# Fitting a Small Binder to the Tryptophan Patch of an M23 Peptidase Domain

An exposed tryptophan is the most distinctive feature of this site. It belongs to a Peptidase M23 domain-containing protein from Bacteroidota, and the binder is a 64-residue miniprotein. Every structure and binding effect described here was computed; none was measured.

Target sequence: MKLYKFKYSLLFISILLTTVNCSKNDTFDNNAGGGEPLIADGCDGYAYPNWVTSPHKLPYPVGQSYRIGLSHCSGAEHSVGLPDQFAIDILMDIGTLVTAARAGYIVYVEESGLDFEETNNVVVLLDEDSYFMQYQHLTHNGAIVEEGQFVEAGDPIGYSGASGNARAPHLHFVATDWDFSKPYGTYPYESFQITFSNTAENPRSLIQNETYEALPY

Starting binder sequence: MSEKVTEEEARKIGEKEKNPKEVQVLPPEEGTYLVMVTYEEDGKTKRLLLIVRPSGKVTRIPLD

This is the structural model for those sequences.
């Protein structure tokens, strides 16, 4: 996905949770090498849709389990305030089958890029609520679908990869809206928070470093 | 060698569809434009999405 020029803010908002009780020092004070949670799950200040009734399914076949890399507001390209702040990286070997998270039309297919090379392979689905579901870093010639095709949740989309200079193989999955209100030359869309109804509890979406199984629906 | 479709050309393609009340063009992705055409038919607001490739090939998706 090409982005318009925008400014990155390097401002990290650290929420220091201090608990006062009658017993002992809070472990937050002595984190010298990490065992503590890295960050709170989800993006602070955002309301999340009810995961139990979410229209979104995990974008991989029922019965498969994958670990989450970067997730909502977890840093790097998913940092707070960036266009992809609500993106989810699902760690997958090159050639792993990915599926439609909900019903919609395929509106864009790029699949010519090679893994670990500059061209990013992407499939974009437009759903009935006018949101775009983006499947990025697909492998070379890895799209199963074509533009104009209608798909149902769970239908094959393509195969994951490492295109677009991905540092390691994964699926970069992000929901974005259609925003025509912004002036020409500004970024025309932003990602938004989603939850998934066919997996373990995820009231603030999928947690970085956790593994989620796609359950029947 | 044909030139790539411009935003203005993509908009004009949308403006020729139905009697639109509105034509909205997203900024291009690798020269491909998404054009949303909103129109009235039988008292209902309807939407048509066009995928306009750089070559000028158009895919039409009725959304309603």
């Amino acid at each position: 996905m090409k982005l318009y020029k925008f400014k990155y803010s390097l401002l990290f908002i650290s929420i220091l949770l201090t608990t006062v009780n009658c017993s002992k020092n809070d472990t937050f004070d002595n984190n010298a090498g990490g065992g503590e949670p890295l960050i709170a799950d989800g993006c602070d200040g955002y309301a999340y849709p009810n995961w139990v009734t979410s229209p979104h399914k995990l974008p991989y076949p029922v019965g498969q389990s994958y670990r989450i890399g970067l997730s909502h507001c977890s840093g790097a390209e998913h940092s707070v305030g960036l266009p992809d702040q609500f993106a989810i990286d699902i760690l997958m070997d090159i050639g792993t089958l990915v599926t439609a998270a909900r019903a919609g039309y395929i509106v864009y297919v790029e699949e010519s890029g090679l893994d670990f090379e500059e061209t990013n392979n992407v499939v974009v689905l437009l759903d009935e609520d006018s949101y775009f579901m983006q499947y990025q870093h697909l492998t070379h010639n890895g799209a199963i679908v074509e533009e104009g095709q209608f798909v149902e949740a769970g239908d094959p989309i393509g195969y994951s990869g490492a295109s677009g200079n991905a540092r390691a193989p994964h699926l970069h999955f992000v929901a974005t809206d259609w925003d025509f209100s912004k002036p020409y030359g500004t970024y025309p869309y932003e990602s938004f928070q989603i939850t998934f109804s066919n997996t373990a509890e995820n009231p603030r979406s999928l947690i970085q470093n956790e593994t989620y199984e796609a359950l029947p629906y | 060698m044909s030139e790539k479709v411009t935003e203005e050309e993509a908009r004009k393609i949308g403006e020729k569809e139905k009697n639109p009340k509105e034509v909205q063009v997203l900024p291009p992705e690798e020269g491909t434009y998404l054009v949303m055409v909103t129109y009235e038919e039988d008292g209902k607001t309807k939407r048509l999405l066009l995928i306009v490739r750089p070559s000028g090939k158009v895919t039409r998706i009725p959304l309603d």

## The site and the starting binder

The tryptophan is the target's Trp178, which sits with Phe132 and Phe180 in an aromatic patch. Beside it runs a strand from Tyr105 to Glu110, bordered by Val124, Leu126, Gly148 and the acidic Glu147.

The binder covers this surface with a four-stranded sheet. In the starting model its Leu26, Leu34 and Met36 lay on the aromatic patch, Ile51 and Ile61 lay along the target's strand, and Arg53 formed a salt bridge with Glu147. This was the first working design. Each candidate below was compared with the working design of its moment, and replaced it only if predicted to bind better.

## The edge along Tyr105 and Tyr108

The thing to know about E30D/I61W is that it was predicted to weaken the interaction with the target. Binder Ile61, on the fourth strand, had packed against Tyr105 and Gly148, while Glu30, in a loop, only grazed Tyr108. After the replacements, neither residue could be placed with confidence. The bulk of tryptophan may have suited the space beside Gly148 poorly, but the pair was tested together, so the loss cannot be assigned. The working design stayed as it was.

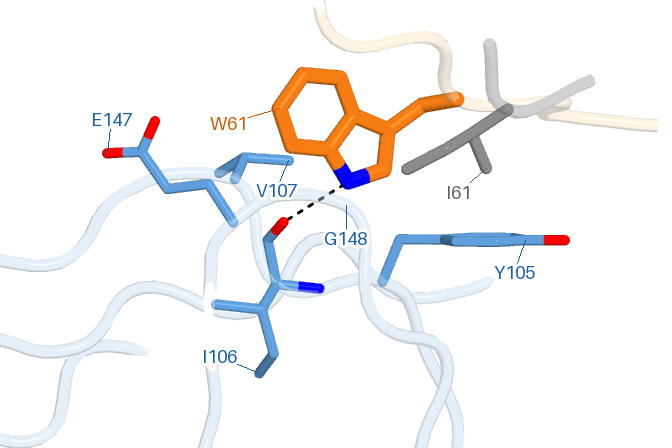
Close-up of I61W, with the old side chain in gray, the new one in orange and target residues, including Tyr105, Val107 and Gly148, in blue. The close-ups each come from a single predicted structure, whose polar contacts are dashed; the text follows the consensus of the predictions, so the two can differ.

Carrying E29Q, the binder was expected to attach to the target less firmly. Glu29, near the end of the first strand, had rested against Tyr108; the glutamine had no reliably modelled position. The two side chains are similar in size, so the lost negative charge is the clearest difference, though the contacts do not show why it would matter. Glu29 was kept.

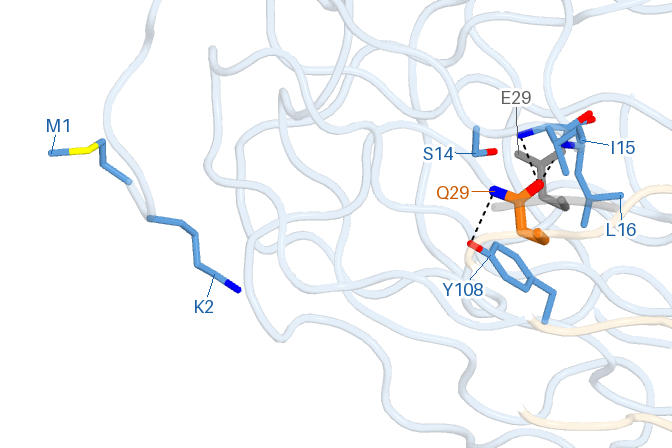
Close-up of E29Q, with Tyr108 and residues near the target's N-terminus, among them Ile15 and Leu16.

It was through P28M/I51V that the binder was modified next, and its predicted affinity for the target rose. Pro28, on the first strand, had no lasting contact, whereas Met28 reached Tyr108. On the third strand, Val51 kept its contact with Glu147 but lost the one with Val107. The binder also shifted: the backbone of Glu29 now hydrogen-bonded to Tyr108, and Glu30 engaged Thr119, while Leu34 left Phe132 and Leu63 left Tyr105. Methionine's long, greasy side chain plausibly helped, but the two replacements were not separated. Both were carried forward.

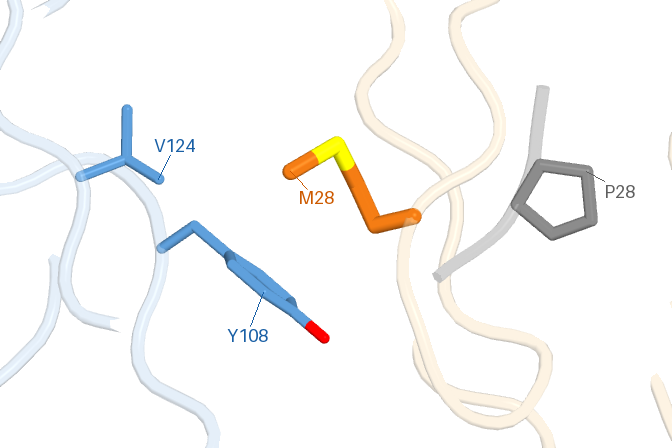
Close-up of P28M, the old binder laid onto the new pose, with Tyr108 and Val124.

The predicted binding outcome for E22H/L63K, with the working design as the point of comparison, was a loss. Residue 22, on the first strand, had no stable target contact before or after. Leu63, near the chain's end, had packed against Leu126, and Lys63 gave that up as the pose moved. A charged side chain is probably a poor partner for a leucine, though a contribution from His22 cannot be excluded. Neither replacement was kept.

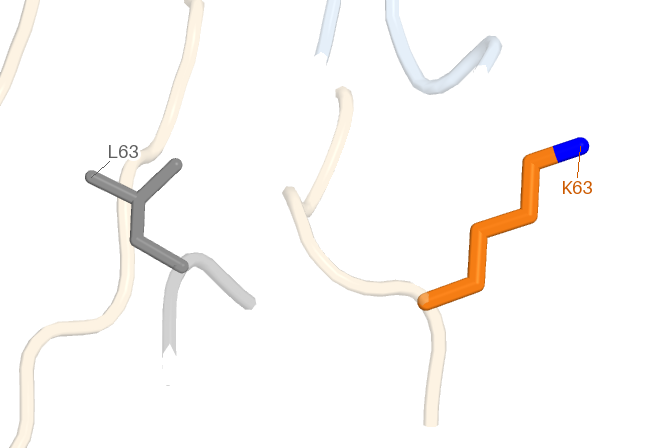
Close-up of L63K, the old binder laid onto the new pose, with no target residue close enough to be drawn.

The thing to know about E29M/T59V is that it was predicted to strengthen the interaction with the target. Met29 retained the backbone hydrogen bond to Tyr108, and Val59, on the fourth strand, still packed against Glu147 as Thr59 had. The pose shifted, and Glu30 lost its hydrogen bond to Thr119. The listed contacts therefore do not explain the gain, nor say which replacement brought it. Both joined the working design.

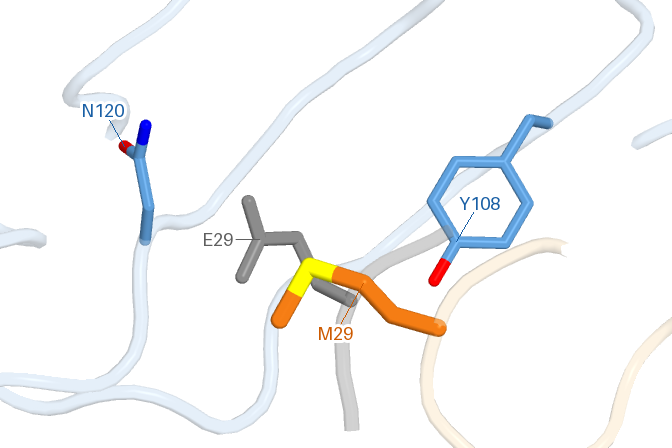
Close-up of E29M, with Tyr108 and Asn120 of the target.

## Between Phe180, Glu147 and Tyr108

Carrying Q24H/R53K, the binder was expected to attach to the target more firmly. On the first strand, His24 kept the contact with Phe180 and added one with Ser181. On the third, Lys53 preserved the salt bridge to Glu147 and also packed against it. Arginine and lysine are both positively charged, which fits the surviving salt bridge. How the gain divides between the two positions is unknown; both replacements were carried forward.

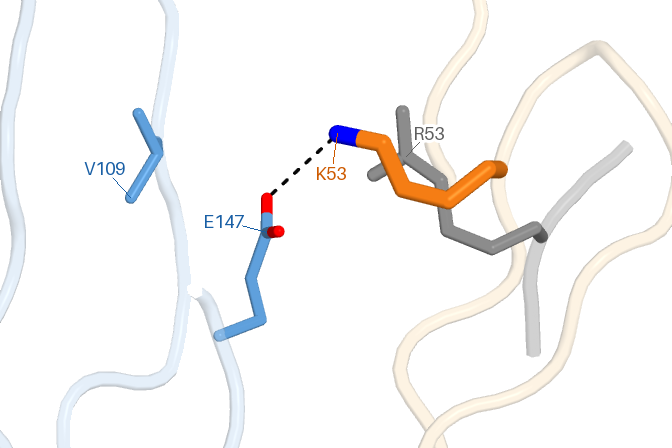
Close-up of R53K, with Val109 and Glu147 of the target.

It was through M29G that the binder was modified, and its predicted affinity for the target rose. Gly29 still made the backbone hydrogen bond to Tyr108, which needs no side chain. Around it the pose adjusted: Met28 gained Val124, and Leu34 gained Val107 and Phe132. In exchange, His24 let go of Ser181, Leu26 of Phe180 and Met28 of Trp178. Removing a bulky side chain may have let the neighboring residues settle closer to the strand. Gly29 entered the working design.

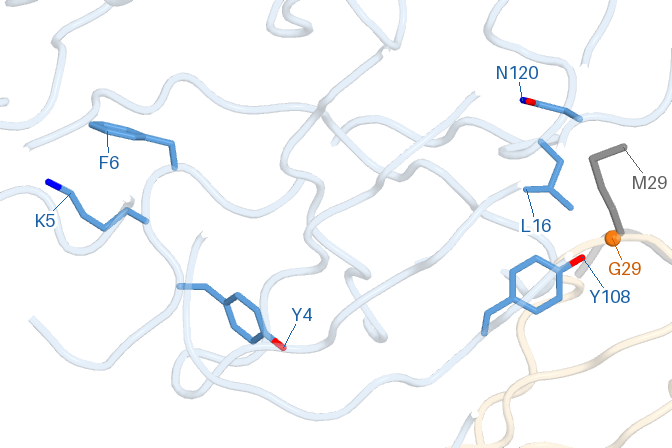
Close-up of M29G, with Tyr108, Asn120 and Leu16 among the target residues.

## From Tyr105 across to Phe132

The predicted binding outcome for I61L/L63F, with the working design as the point of comparison, was a large loss. Ile61 had touched Tyr105, Val107 and Gly148; Leu61 lost Val107. Phe63 held on to Leu126 but exchanged Tyr105 for Ser130, and Leu49 on the third strand also lost Val107. The changed side-chain shapes probably fit this edge less well, but the two effects cannot be told apart. Ile61 and Leu63 remained.

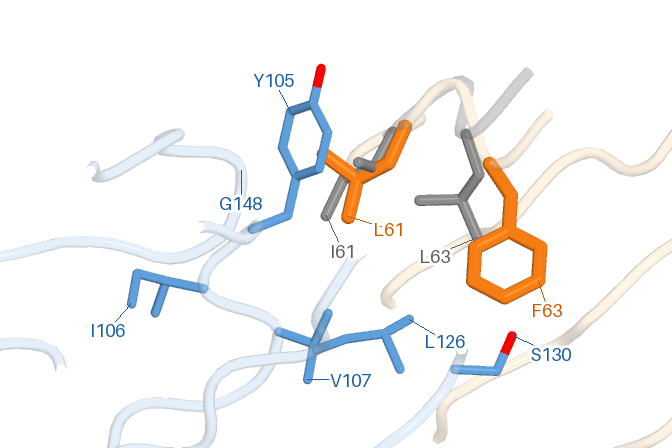
Close-up of I61L and L63F, with Tyr105, Val107, Leu126, Ser130 and Gly148 among the target residues.

The thing to know about E30G/L34K is that it was predicted to weaken the interaction with the target greatly. Leu34, on the second strand, had bridged Val107, Phe132 and Trp178, and Glu30 had packed against Glu110 and Thr119. Neither new residue could be placed reliably. A positive charge is likely a poor match for the greasy surface under residue 34, though the loss of Glu30's side chain may have contributed. The working design was unchanged.

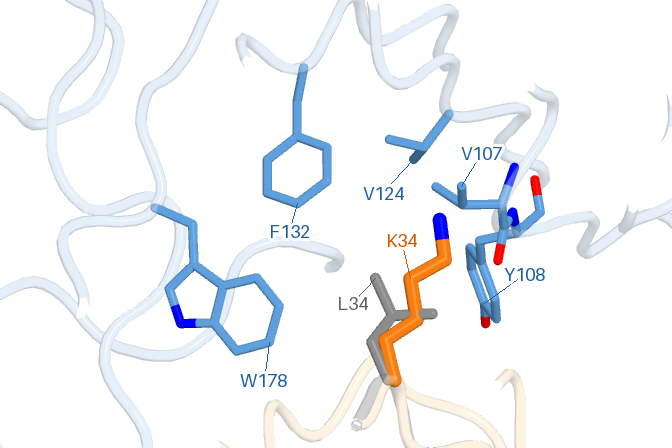
Close-up of L34K, the variant laid onto the earlier design's pose, with Val107, Phe132 and Trp178 among the target residues.

Carrying N19K/T32F, the binder was expected to attach to the target much less firmly. Residue 19, in a loop, had no steady contact either way. Phe32, on the second strand, kept Thr32's contact with Tyr108 and added Glu147. Meanwhile Met28 lost Val124, Gly29 lost its backbone hydrogen bond to Tyr108, and Glu30 lost Glu110. The larger ring may have crowded these neighbors, although Lys19 was present too. Both replacements were dropped.

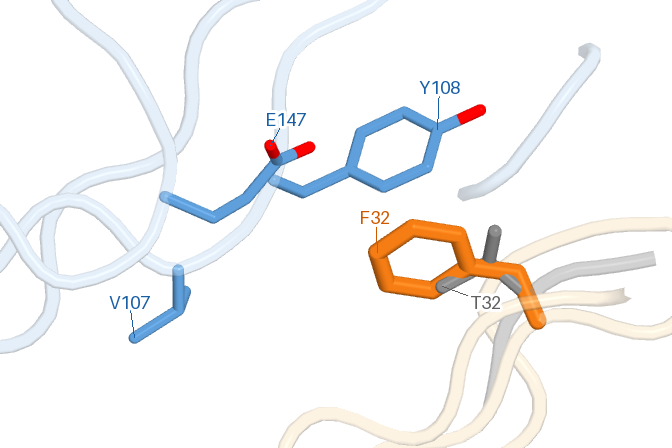
Close-up of T32F, with Val107, Tyr108 and Glu147 of the target.

## The ground between Val107, Val124 and Glu147

It was through V51R alone that the binder was modified, and its predicted affinity for the target fell sharply. Val51 had packed against both Val107 and Glu147; Arg51 had no dependable position. An opposite charge near Glu147 might sound attractive, but arginine is also far larger than valine, and that size probably did not suit the space. Val51 stayed.

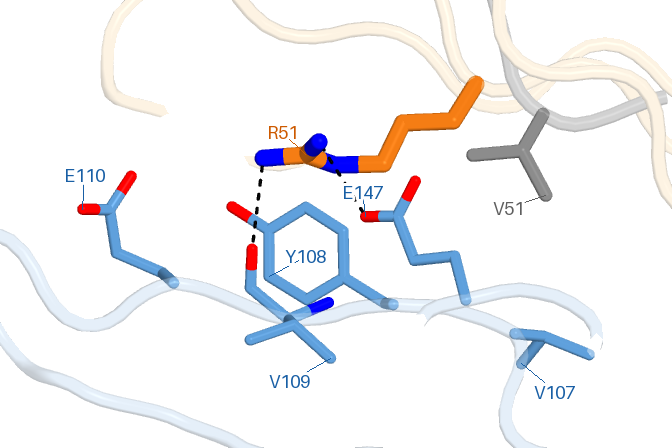
Close-up of V51R, with Val107, Tyr108 and Glu147 among the target residues.

The predicted binding outcome for M28L, with the working design as the point of comparison, was a large loss. Leu28 still met Tyr108 but no longer Val124. Elsewhere, Val51 lost Glu147 and Ile61 lost Val107. Leucine is shorter than methionine, which may explain the missing reach to Val124. This replacement was tested alone, so the predicted loss belongs to it. Met28 was retained.

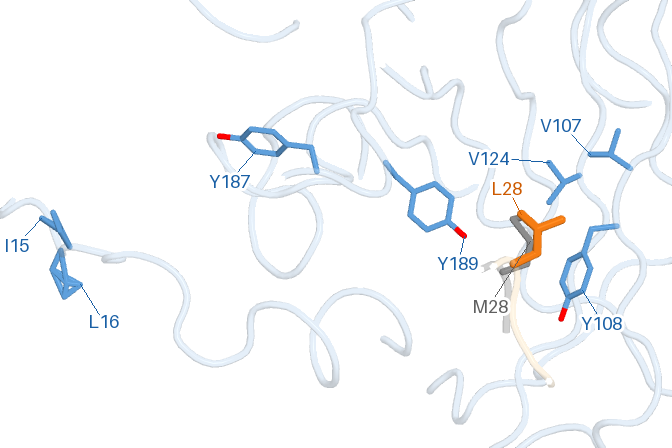
Close-up of M28L, with Val107, Tyr108 and Val124 among the target residues.

The thing to know about E7L/V51Q is that it was predicted to weaken the interaction with the target greatly. Gln51 formed hydrogen bonds to the backbone of Val107 and to Glu147. Yet Leu7, on the helix, lost Glu7's packing against Tyr184 and merely brushed Gly185, while Lys53 no longer packed against Glu147, nor Ile61 against Gly148. The new polar contacts apparently did not repay these losses, whose shares cannot be separated. Glu7 and Val51 stayed.

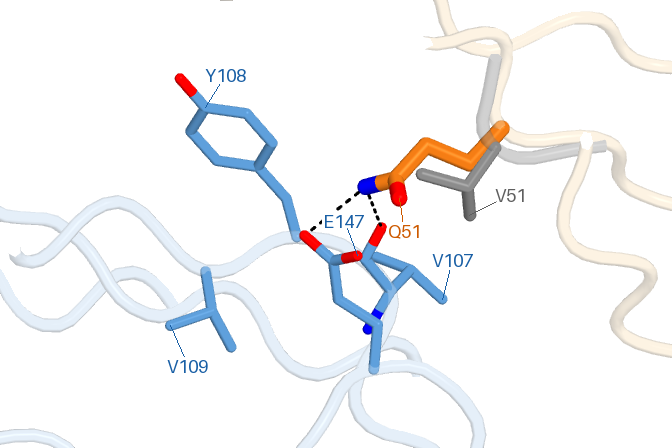
Close-up of V51Q, with Val107, Tyr108, Val109 and Glu147 of the target.

## The aromatic patch at Trp178

Carrying L26W, the binder was expected to attach to the target less firmly. Leu26, on the first strand, had packed against Phe132 and Trp178. Trp26 kept Trp178 and gained Phe180, Tyr187 and Pro188, but lost Phe132, and Met28 lost Val124. The larger side chain touched more residues, yet its size may have disturbed a better fit. Leu26 stayed.

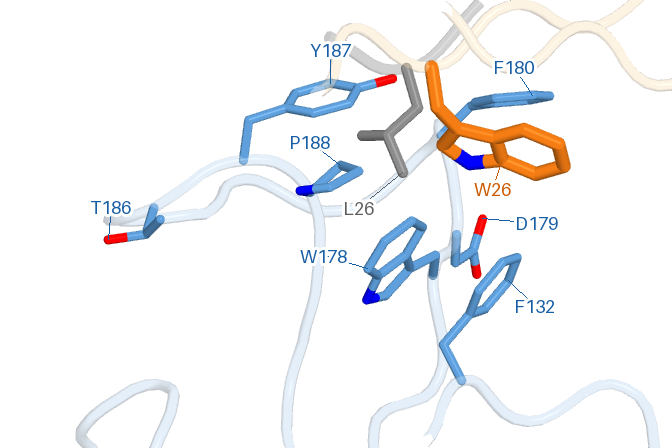
Close-up of L26W, with Phe132, Trp178, Phe180, Tyr187 and Pro188 among the target residues.

It was through H24Q/G29S that the binder was modified, and its predicted affinity for the target fell. Gln24 still packed against Phe180, but Ser29 only skimmed Tyr108, without the backbone hydrogen bond. The pose shifted: Leu26 gained Phe180 and Met28 gained Trp178, while Met28 lost Val124 and Leu34 lost Phe132. The missing hydrogen bond is a plausible cause, though the pair leaves the matter open. His24 and Gly29 were kept.

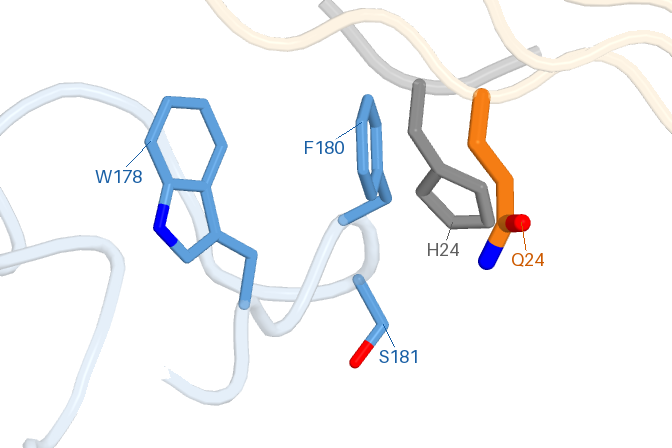
Close-up of H24Q, with Trp178, Phe180 and Ser181 of the target.

The predicted binding outcome for L26V/V51L, with the working design as the point of comparison, was a loss. Val26 kept Trp178 and gained Phe180 but lost Phe132, perhaps because valine is shorter than leucine. Leu51 held both of Val51's contacts, yet Leu49 lost Val107 and Lys53 its packing against Glu147. Which replacement did the harm is unresolved, and neither was adopted.

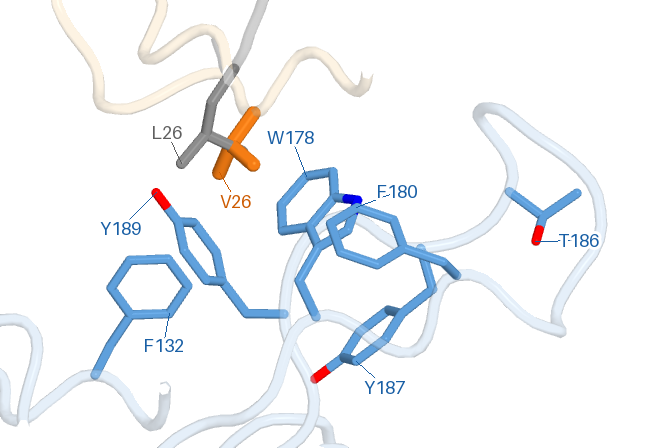
Close-up of L26V, with Phe132, Trp178 and Phe180 among the target residues.

## The finished interface

The best design overall was therefore the one that M29G completed. It carries Q24H, P28M, E29G, I51V, R53K and T59V relative to the start, and is predicted to bind far better than the starting binder.

Final binder sequence: MSEKVTEEEARKIGEKEKNPKEVHVLPMGEGTYLVMVTYEEDGKTKRLLLVVKPSGKVVRIPLD

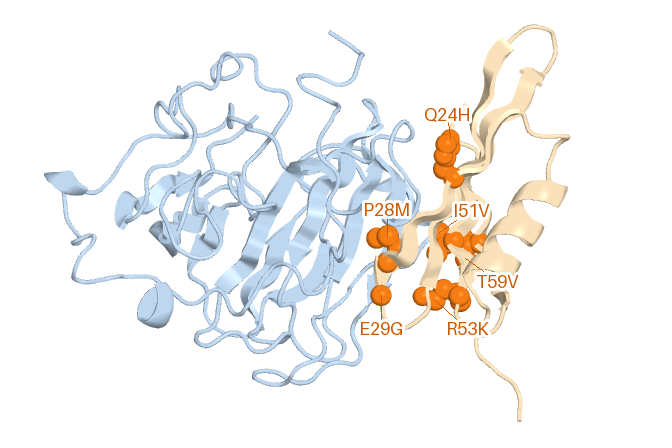
The whole final complex, with the target in pale blue, the binder in pale orange and the side chains that differ from the start as orange spheres.

## What this target wants from a binder

The predictions favor a greasy, closely fitted center. Leucine at 26 spans Phe132 and Trp178; a larger tryptophan did worse alone, and a smaller valine did worse in a pair. Leucine at 34 serves the same patch, where lysine, also tested in a pair, is best avoided.

Position 28 favors a long, flexible methionine reaching Tyr108 and Val124; leucine was clearly worse. Position 51 favors compact valine against Val107 and Glu147. Arginine there was strongly unfavorable by itself, while glutamine and leucine appeared only in losing pairs.

At position 29, the better designs kept the backbone hydrogen bond to Tyr108, and glycine did best. Near Glu147, a positive charge at 53 is favored, with lysine arriving as part of a gain. At the edge, isoleucine at 61 and leucine at 63 outlasted every alternative, and threonine at 32 outlasted phenylalanine, but only in paired tests.

The broader lesson is to match size and polarity to each spot, and not to judge a replacement by its new contacts alone: several candidates gained some and were still predicted to bind less well.